User: The target is the outer-membrane lipoprotein carrier protein of Pseudoalteromonas: MMKKTLFSSLIGLSSLFLSQAVFADAAIELKAKLSEMTTFKASFTQKVTDEQGEVLQTGSGNLALAQPLKIHWQQQEPDSTMLVSDGHRAYYYDEFAEQVTIMASLNLIETTPFVLLTTNAKTQWEKYQVSKTKDNYKIIPKSTTDSQVESLELQFNTDKQLSKILVVDLSGQLTEFKFSDIKLNGSLDSNLFNFTIPEHVVIDDQTQSE

The starting design is a 66-residue minibinder: MSEEARRLIERYLELVAKNFKPLYILFFSEEITERYLRRFRERLERKARAGSEEAMRKMREFLRRH

A model of the two together, with the target as the first chain:
């Protein structure tokens, strides 16, 4: 027990020093939090507001995420639309538009900080800067050349679950995604990330050489 | 196609552009978004010229709920 007393004293000093260092770098802290999230599944509601706070649109759907680079985004309201990334290709499908847009999953980093939820790669994280206010992390792209996102804010609840995403676009509109029925690190149906292109759609393949 | 159909498509796509940007702004560049919406308009215009009452009804229902 005497060796534990000396060990406790060292732990106390290390905790104080680490507390100050951690608050100096929000990106390292956020990356650590997101690295613990190997899968995520939730229902969501969506609300779009203008700069004056007036509600422009509401919606709903389901989101599932898995590392690396796997996304299942199903919008049900207002329209049935879907984005699926299998880690290699990303497919955007709108049933009424009768079109599938195909992108390389690795190229999503060029248009969205959202991909950081599904990767811990240093080269991808280096493209963004992060600030923190309480339990809210704001992610800003270092370059806005290809991105339509001005900022992405992640909010965590008291159970350390990702509970809200706030998107500010270049027009100044704010979109809130509010999650419910949140399941972390559970087993997911692999078919969530396997997209089959419908037979009668127009294909817009963005992966072709340009 | 009729003037009514042309105006309906225009109003519908203006609303979709707002909703499309917030919902899928995360994944499309501005260039991909513009190309997508242009192709969507062309398809809706073809449906209107072919007399698709289903396409017109779906757009009217969406606009009424907004």
């Amino acid at each position: 027990m005497m060796k534990k007393t000396l060990f406790s004293s060292l732990i106390g000093l290390s905790s104080l020093f680490l507390s100050q260092a951690v608050f100096a770098d929000a990106a390292i802290e956020l990356k650590a939090k997101l690295s613990e999230m190997t899968t995520f599944k939730a229902s969501f509601t969506q609300k779009v507001t203008d700069e004056q706070g007036e509600v422009l649109q509401t919606g709903s759907g389901n989101l599932a995420l898995a590392q690396p680079l796997k996304i299942h985004w199903q919008q049900q309201e207002p329209d049935s639309t879907m984005l699926v990334s299998d880690g290699h290709r990303a497919y955007y499908y709108d049933e009424f538009a009768e079109q599938v847009t195909i992108m390389a999953s690795l190229n999503l980093i060029e248009t969205t900080p959202f991909v950081l939820l599904t990767t811990n790669a240093k080269t991808q994280w280096e493209k963004y800067q992060v600030s923190k206010t309480k339990d809210n992390y704001k992610i800003i792209p270092k370059s806005t050349t290809d991105s339509q996102v001005e900022s992405l804010e992640l909010q965590f609840n008291t159970d350390k679950q990702l509970s809200k995403i706030l998107v500010v676009d270049l027009s100044g509109q704010l979109t809130e995604f509010k999650f419910s029925d949140i399941k972390l690190n559970g087993s997911l149906d692999s078919n969530l990330f396997n997209f089959t292109i419908p037979e009668h759609v127009v294909i817009d393949d963005q992966t072709q050489s340009e | 196609m009729s003037e009514e159909a042309r105006r309906l498509i225009e109003r519908y796509l203006e609303l979709v552009a707002k909703n499309f940007k917030p919902l899928y702004i995360l994944f499309f560049s501005e260039e991909i978004t513009e190309r997508y919406l242009r192709r969507f308009r062309e398809r809706l215009e073809r449906k209107a010229r072919a007399g698709s009452e289903e396409a017109m009804r779906k757009m009217r229902e969406f606009l009424r709920r907004h």

How does it sit?

Advisor: Binder L23, L26 and F27, on helix 1, gather around target W73. Helix 2 runs past target Q99 and D204, and helix 3 covers target D79 and F96. All structures and effects here are computed from a model's view of the interface, not measured. Mutations are in the binder, and their contact partners are target residues. Each mutant is compared with its parent, the best design so far.

User: What do N19L, F28Q and T33L do?

Advisor: N19 touches Q57 and P78, loop residue F28 lies against Y92, T101 and M103, and T33 hydrogen-bonds to Q148. Predicted binding is much weaker, so the parent stays. The mutant cannot be placed reliably, leaving the cause unclear.

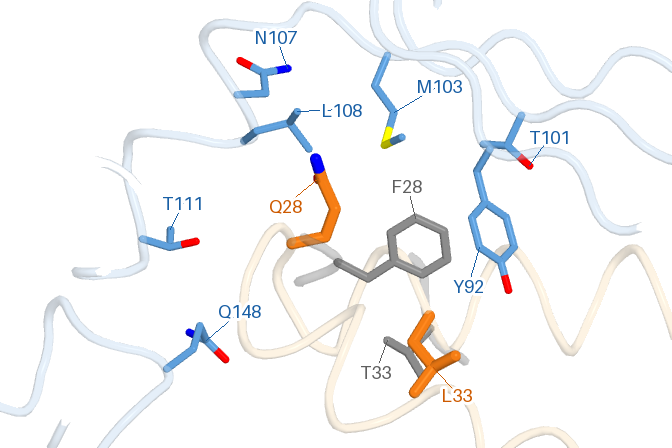
F28Q and T33L near target Y92, M103 and Q148, with old side chains gray, new ones orange and target residues blue. Dashes in these pictures mark polar contacts in a single prediction; a bond that most other predictions lack is treated as absent in the text.

User: And L15F, F27I and E30R?

Advisor: L15 has no lasting contact, F27 nestles among W73, L83, L108 and F114, and E30 touches Q148. Predicted binding barely changes, and none is kept. I27 retains those hydrophobic partners, perhaps enough to replace the ring, while R30 reaches the T145 and S147 backbones.

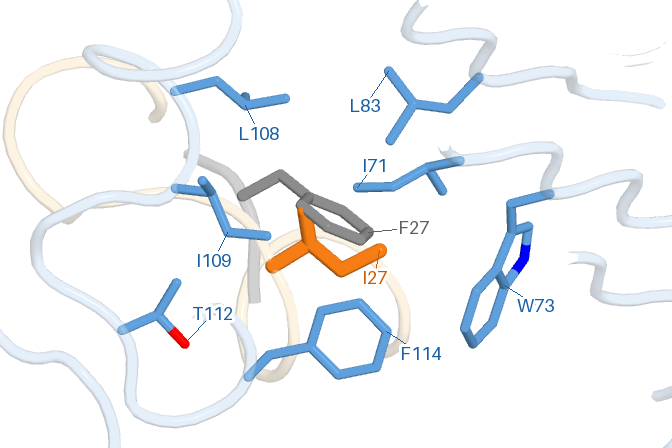
F27I among target W73, L83, L108 and F114.

User: What about R39F?

Advisor: R39, on helix 2, forms a salt bridge with D204. Predicted binding is much stronger, making this the parent. F39 rests against Q99, V202 and D204, suggesting that covering these strands matters more than pairing charges.

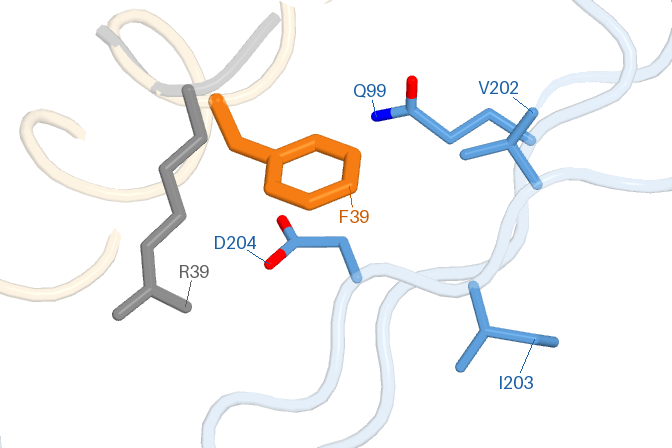
R39F near target Q99, V202 and D204, with the old binder overlaid on the new pose.

User: And F39K?

Advisor: This replaces the ring spanning Q99, V202 and D204. Predicted binding becomes far weaker, so F39 stays. K39 only pairs with D204, and the binder shifts. A flexible charged chain apparently cannot replace a broad surface.

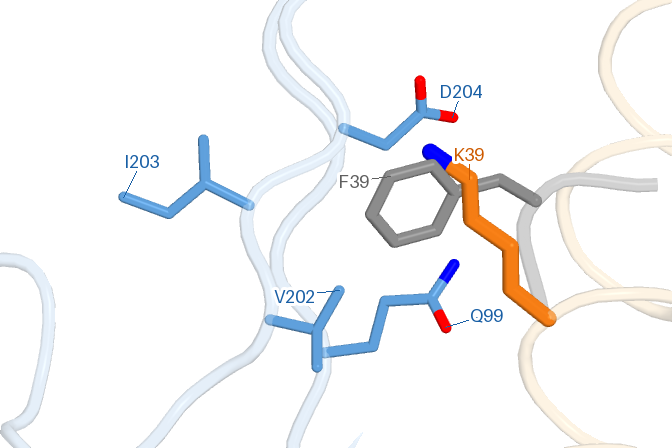
F39K beside target Q99, V202 and D204.

User: What if L26D and F28W accompany F39K?

Advisor: L26 touches W73, V167 and F177, F28 meets Y92 and M103, and F39 covers its strand patch. The mutant is dropped, with much weaker predicted binding. W28 keeps similar neighbours, but D26 loses steady contact, plausibly because charge suits that hydrophobic site poorly. F39K alone is costly, however, so the others' share is uncertain.

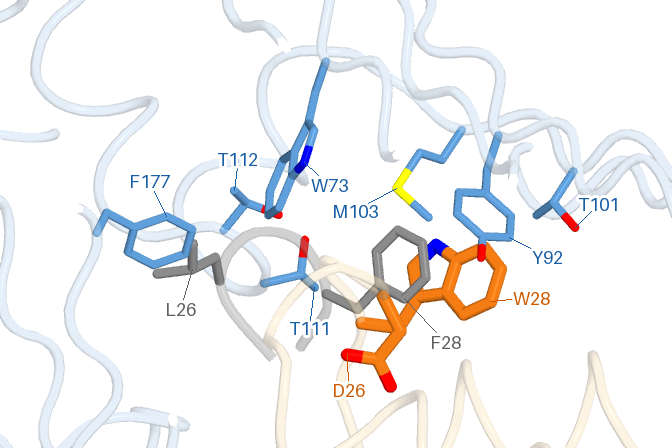
F28W and L26D near target W73, Y92, M103 and F177.

User: How does K18I fare?

Advisor: K18, on helix 1, grazes Q57. Predicted binding is weaker, so lysine remains. I18 sits more fully against Q57, but binder K58 loses its salt bridge to target E98, a possible indirect cost.

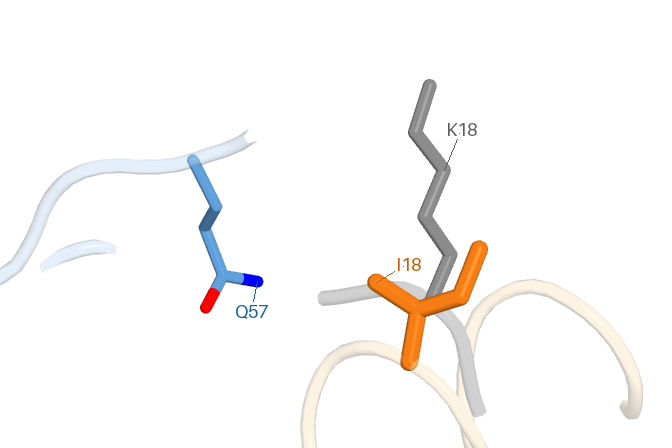
K18I beside target Q57.

User: And F62Y?

Advisor: F62, on helix 3, lies against D79 and F96. Stronger predicted binding makes this the parent. Y62 keeps both contacts and hydrogen-bonds to D79, so the added hydroxyl probably explains the gain.

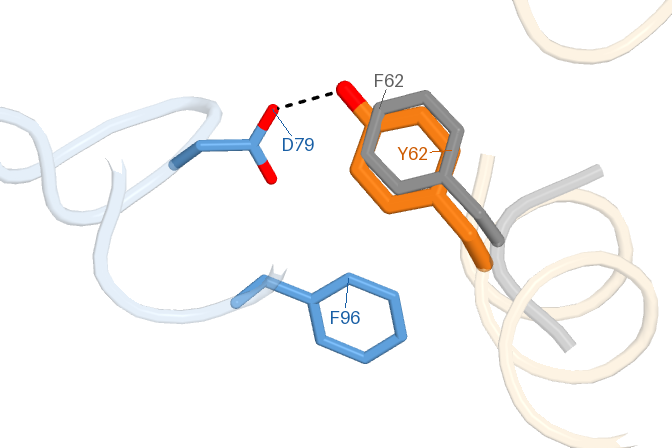
F62Y with target D79 and F96.

User: What about F27W, E30P and Y36A?

Advisor: F27 occupies the W73 pocket, E30's backbone bonds to Q148, and Y36 leans on Y92. Predicted binding is far weaker, and the parent stands. W27 keeps its pocket partners, P30 loses the backbone bond, and A36 leaves Y92. Crowding, proline's missing amide hydrogen or the lost ring could each contribute.

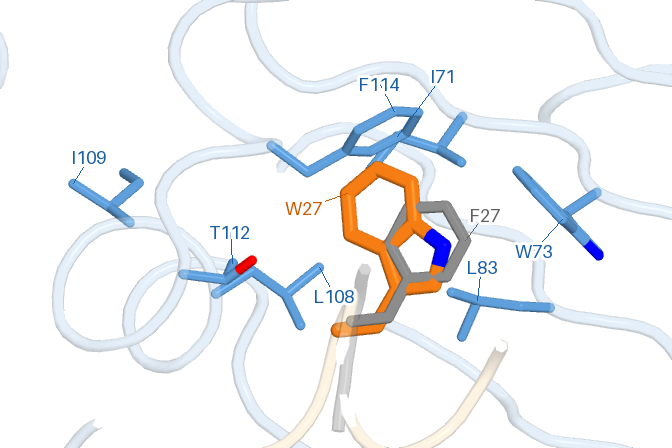
F27W among target I71, W73, L83, L108 and F114.

User: What does F20M do?

Advisor: F20, on helix 1, rests on Y92. Predicted binding is about the same, so the parent is retained. M20 only brushes Y92, while binder K21 gains a salt bridge to target D169, perhaps compensating.

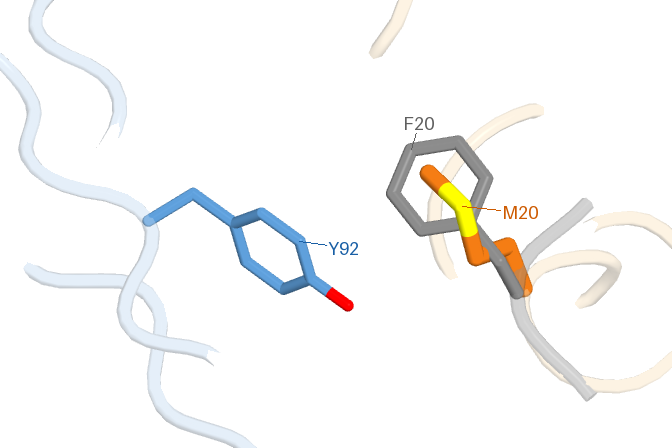
F20M beside target Y92.

User: And L23V, I25V and F39R?

Advisor: L23 now touches Q46, Q57 and P78; I25 meets V149, V167, T175 and F177; F39 covers Q99, V202 and D204. Predicted binding hardly moves, leaving the parent in place. V23 switches to W73 and Y92, V25 retains V167 and T175, and R39 pairs with D204 and E210. Given arginine's earlier showing, the valines or the extra salt bridge may offset losing the ring.

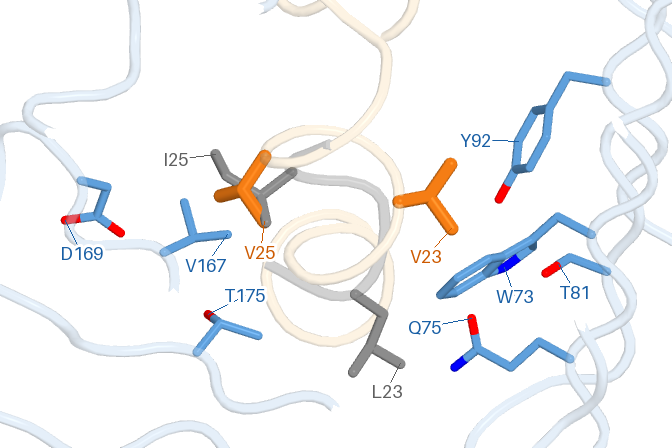
I25V and L23V near target W73, Y92, V167 and T175.

User: How about F40Y?

Advisor: F40, on helix 2, touches A97. With predicted binding essentially unchanged, the mutation is left out. Y40 also touches A97, and its hydroxyl seems to find no partner.

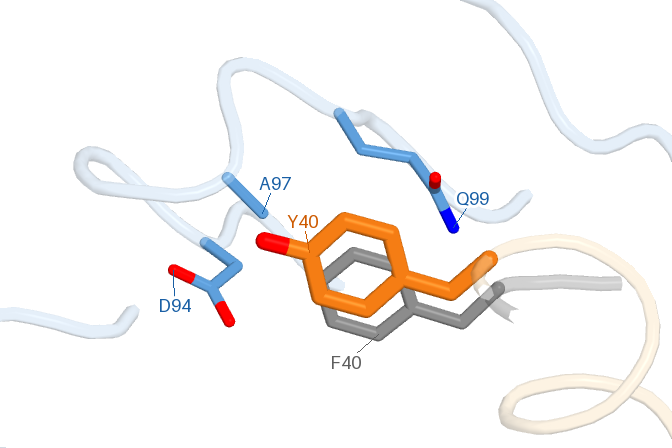
F40Y near target D94, A97 and Q99.

User: And F28L, F39R and H66R?

Advisor: F28 contacts L83, Y92, M103 and L108, F39 spans the V202 patch, and terminal H66 hydrogen-bonds to D79. Predicted binding is weaker, so none carries forward. L28's side chain keeps only M103, while R39 pairs with D204 and E210, and R66 with D79. These salt bridges probably fail to repay the lost aromatic packing.

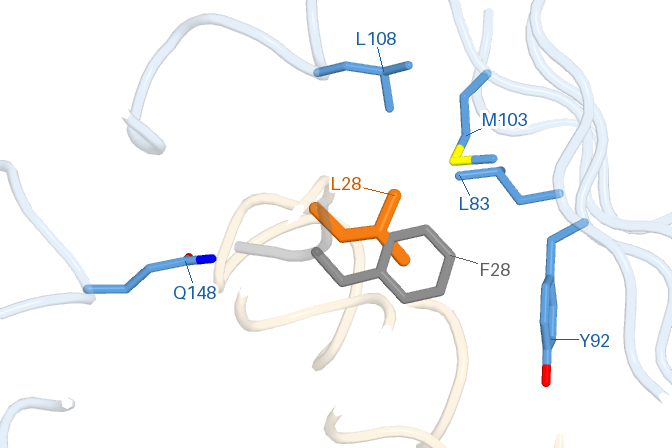
F28L among target L83, Y92, M103 and L108.

User: What happens with R43Q?

Advisor: R43, on helix 2, hydrogen-bonds to Q99 and the A97 backbone, and touches V202. Glutamine gives weaker predicted binding, so arginine stays. Q43 keeps only V202, likely being too short for those bonds.

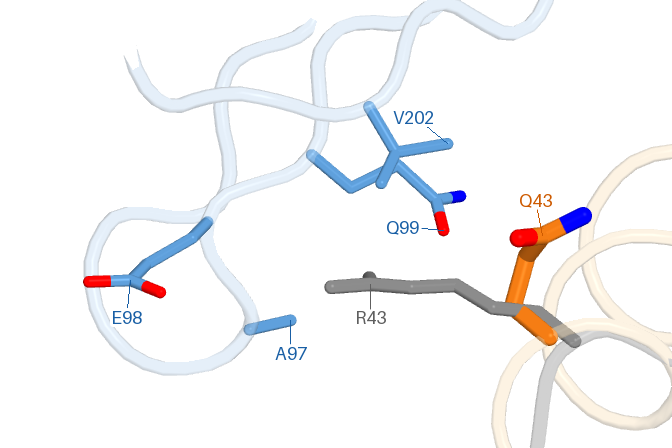
R43Q near target A97, Q99 and V202.

User: And E30L, I32F and F39Y?

Advisor: Along helix 2, E30's backbone bonds to Q148, I32 touches L108, and F39 covers the V202 patch. Predicted binding is similar, and the parent holds. L30 meets D146 and Q148, and F32 reaches T101, M103 and Q206. Y39 preserves the ring contacts and bonds to the I203 backbone, suggesting either aromatic fits.

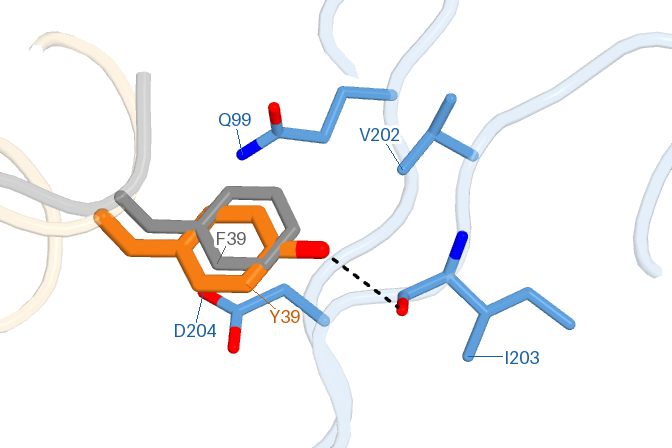
F39Y beside target Q99, V202, I203 and D204.

User: What about F39L?

Advisor: F39 again starts against Q99, V202 and D204. Leucine makes predicted binding much weaker and is discarded. L39 reaches only D204, so hydrophobicity without a ring's breadth appears insufficient.

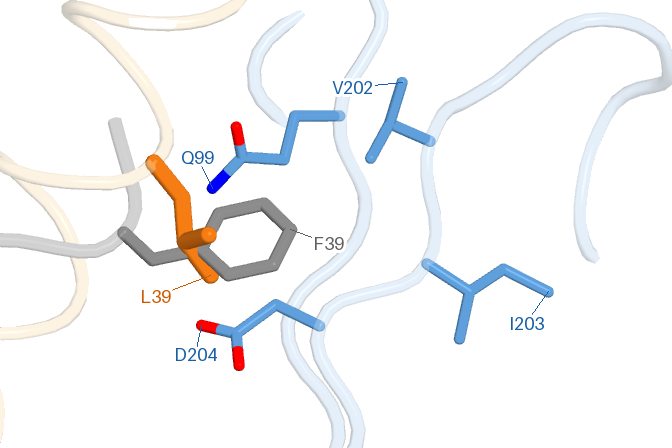
F39L beside target Q99, V202 and D204.

User: And F20M, L23V and Y24A?

Advisor: F20 touches Y92, L23 meets Q46, Q57 and P78, and Y24 contacts W73, T81, L83 and Y92. Predicted binding is stronger, and all three are kept. M20 stays on Y92, A24 has no lasting contact, and V23 takes over W73, L83 and Y92. Removing tyrosine may let helix 1 settle differently, though no single mutation can be credited.

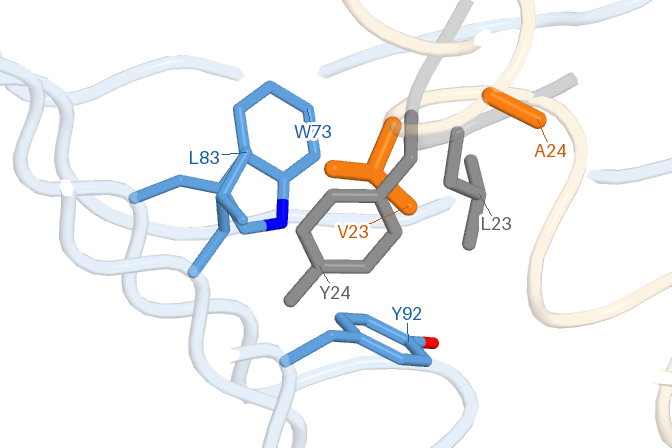
L23V and Y24A near target W73, L83 and Y92, with the old binder overlaid on the new pose.

User: Which design ranks best overall?

Advisor: The one carrying F20M, L23V, Y24A, R39F and F62Y, with much stronger predicted binding than the start: MSEEARRLIERYLELVAKNMKPVAILFFSEEITERYLRFFRERLERKARAGSEEAMRKMREYLRRH

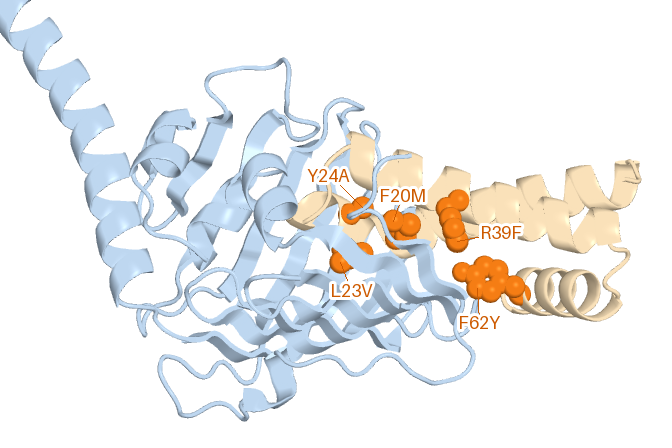
The final complex, with the target pale blue, the binder pale orange and side chains that differ from the start as orange spheres.

User: What does this target want from a binder?

Advisor: The predictions favor hydrophobic side chains at binder positions 23 and 25 to 28, filling the site lined by target W73, L83, Y92 and F177, with a small residue at 24 alongside binder M20 and V23. The clearest preference is an aromatic ring at 39, over target Q99, V202 and D204. They also favor arginine at 43 to bond with target A97 and Q99, tyrosine at 62 for target D79, and lysine over isoleucine at 18.

They disfavor lysine or leucine at 39, and generally arginine too. On less certain evidence from combined mutations, they also discourage charge at 26, proline at 30, and removing the rings at 28 or 36.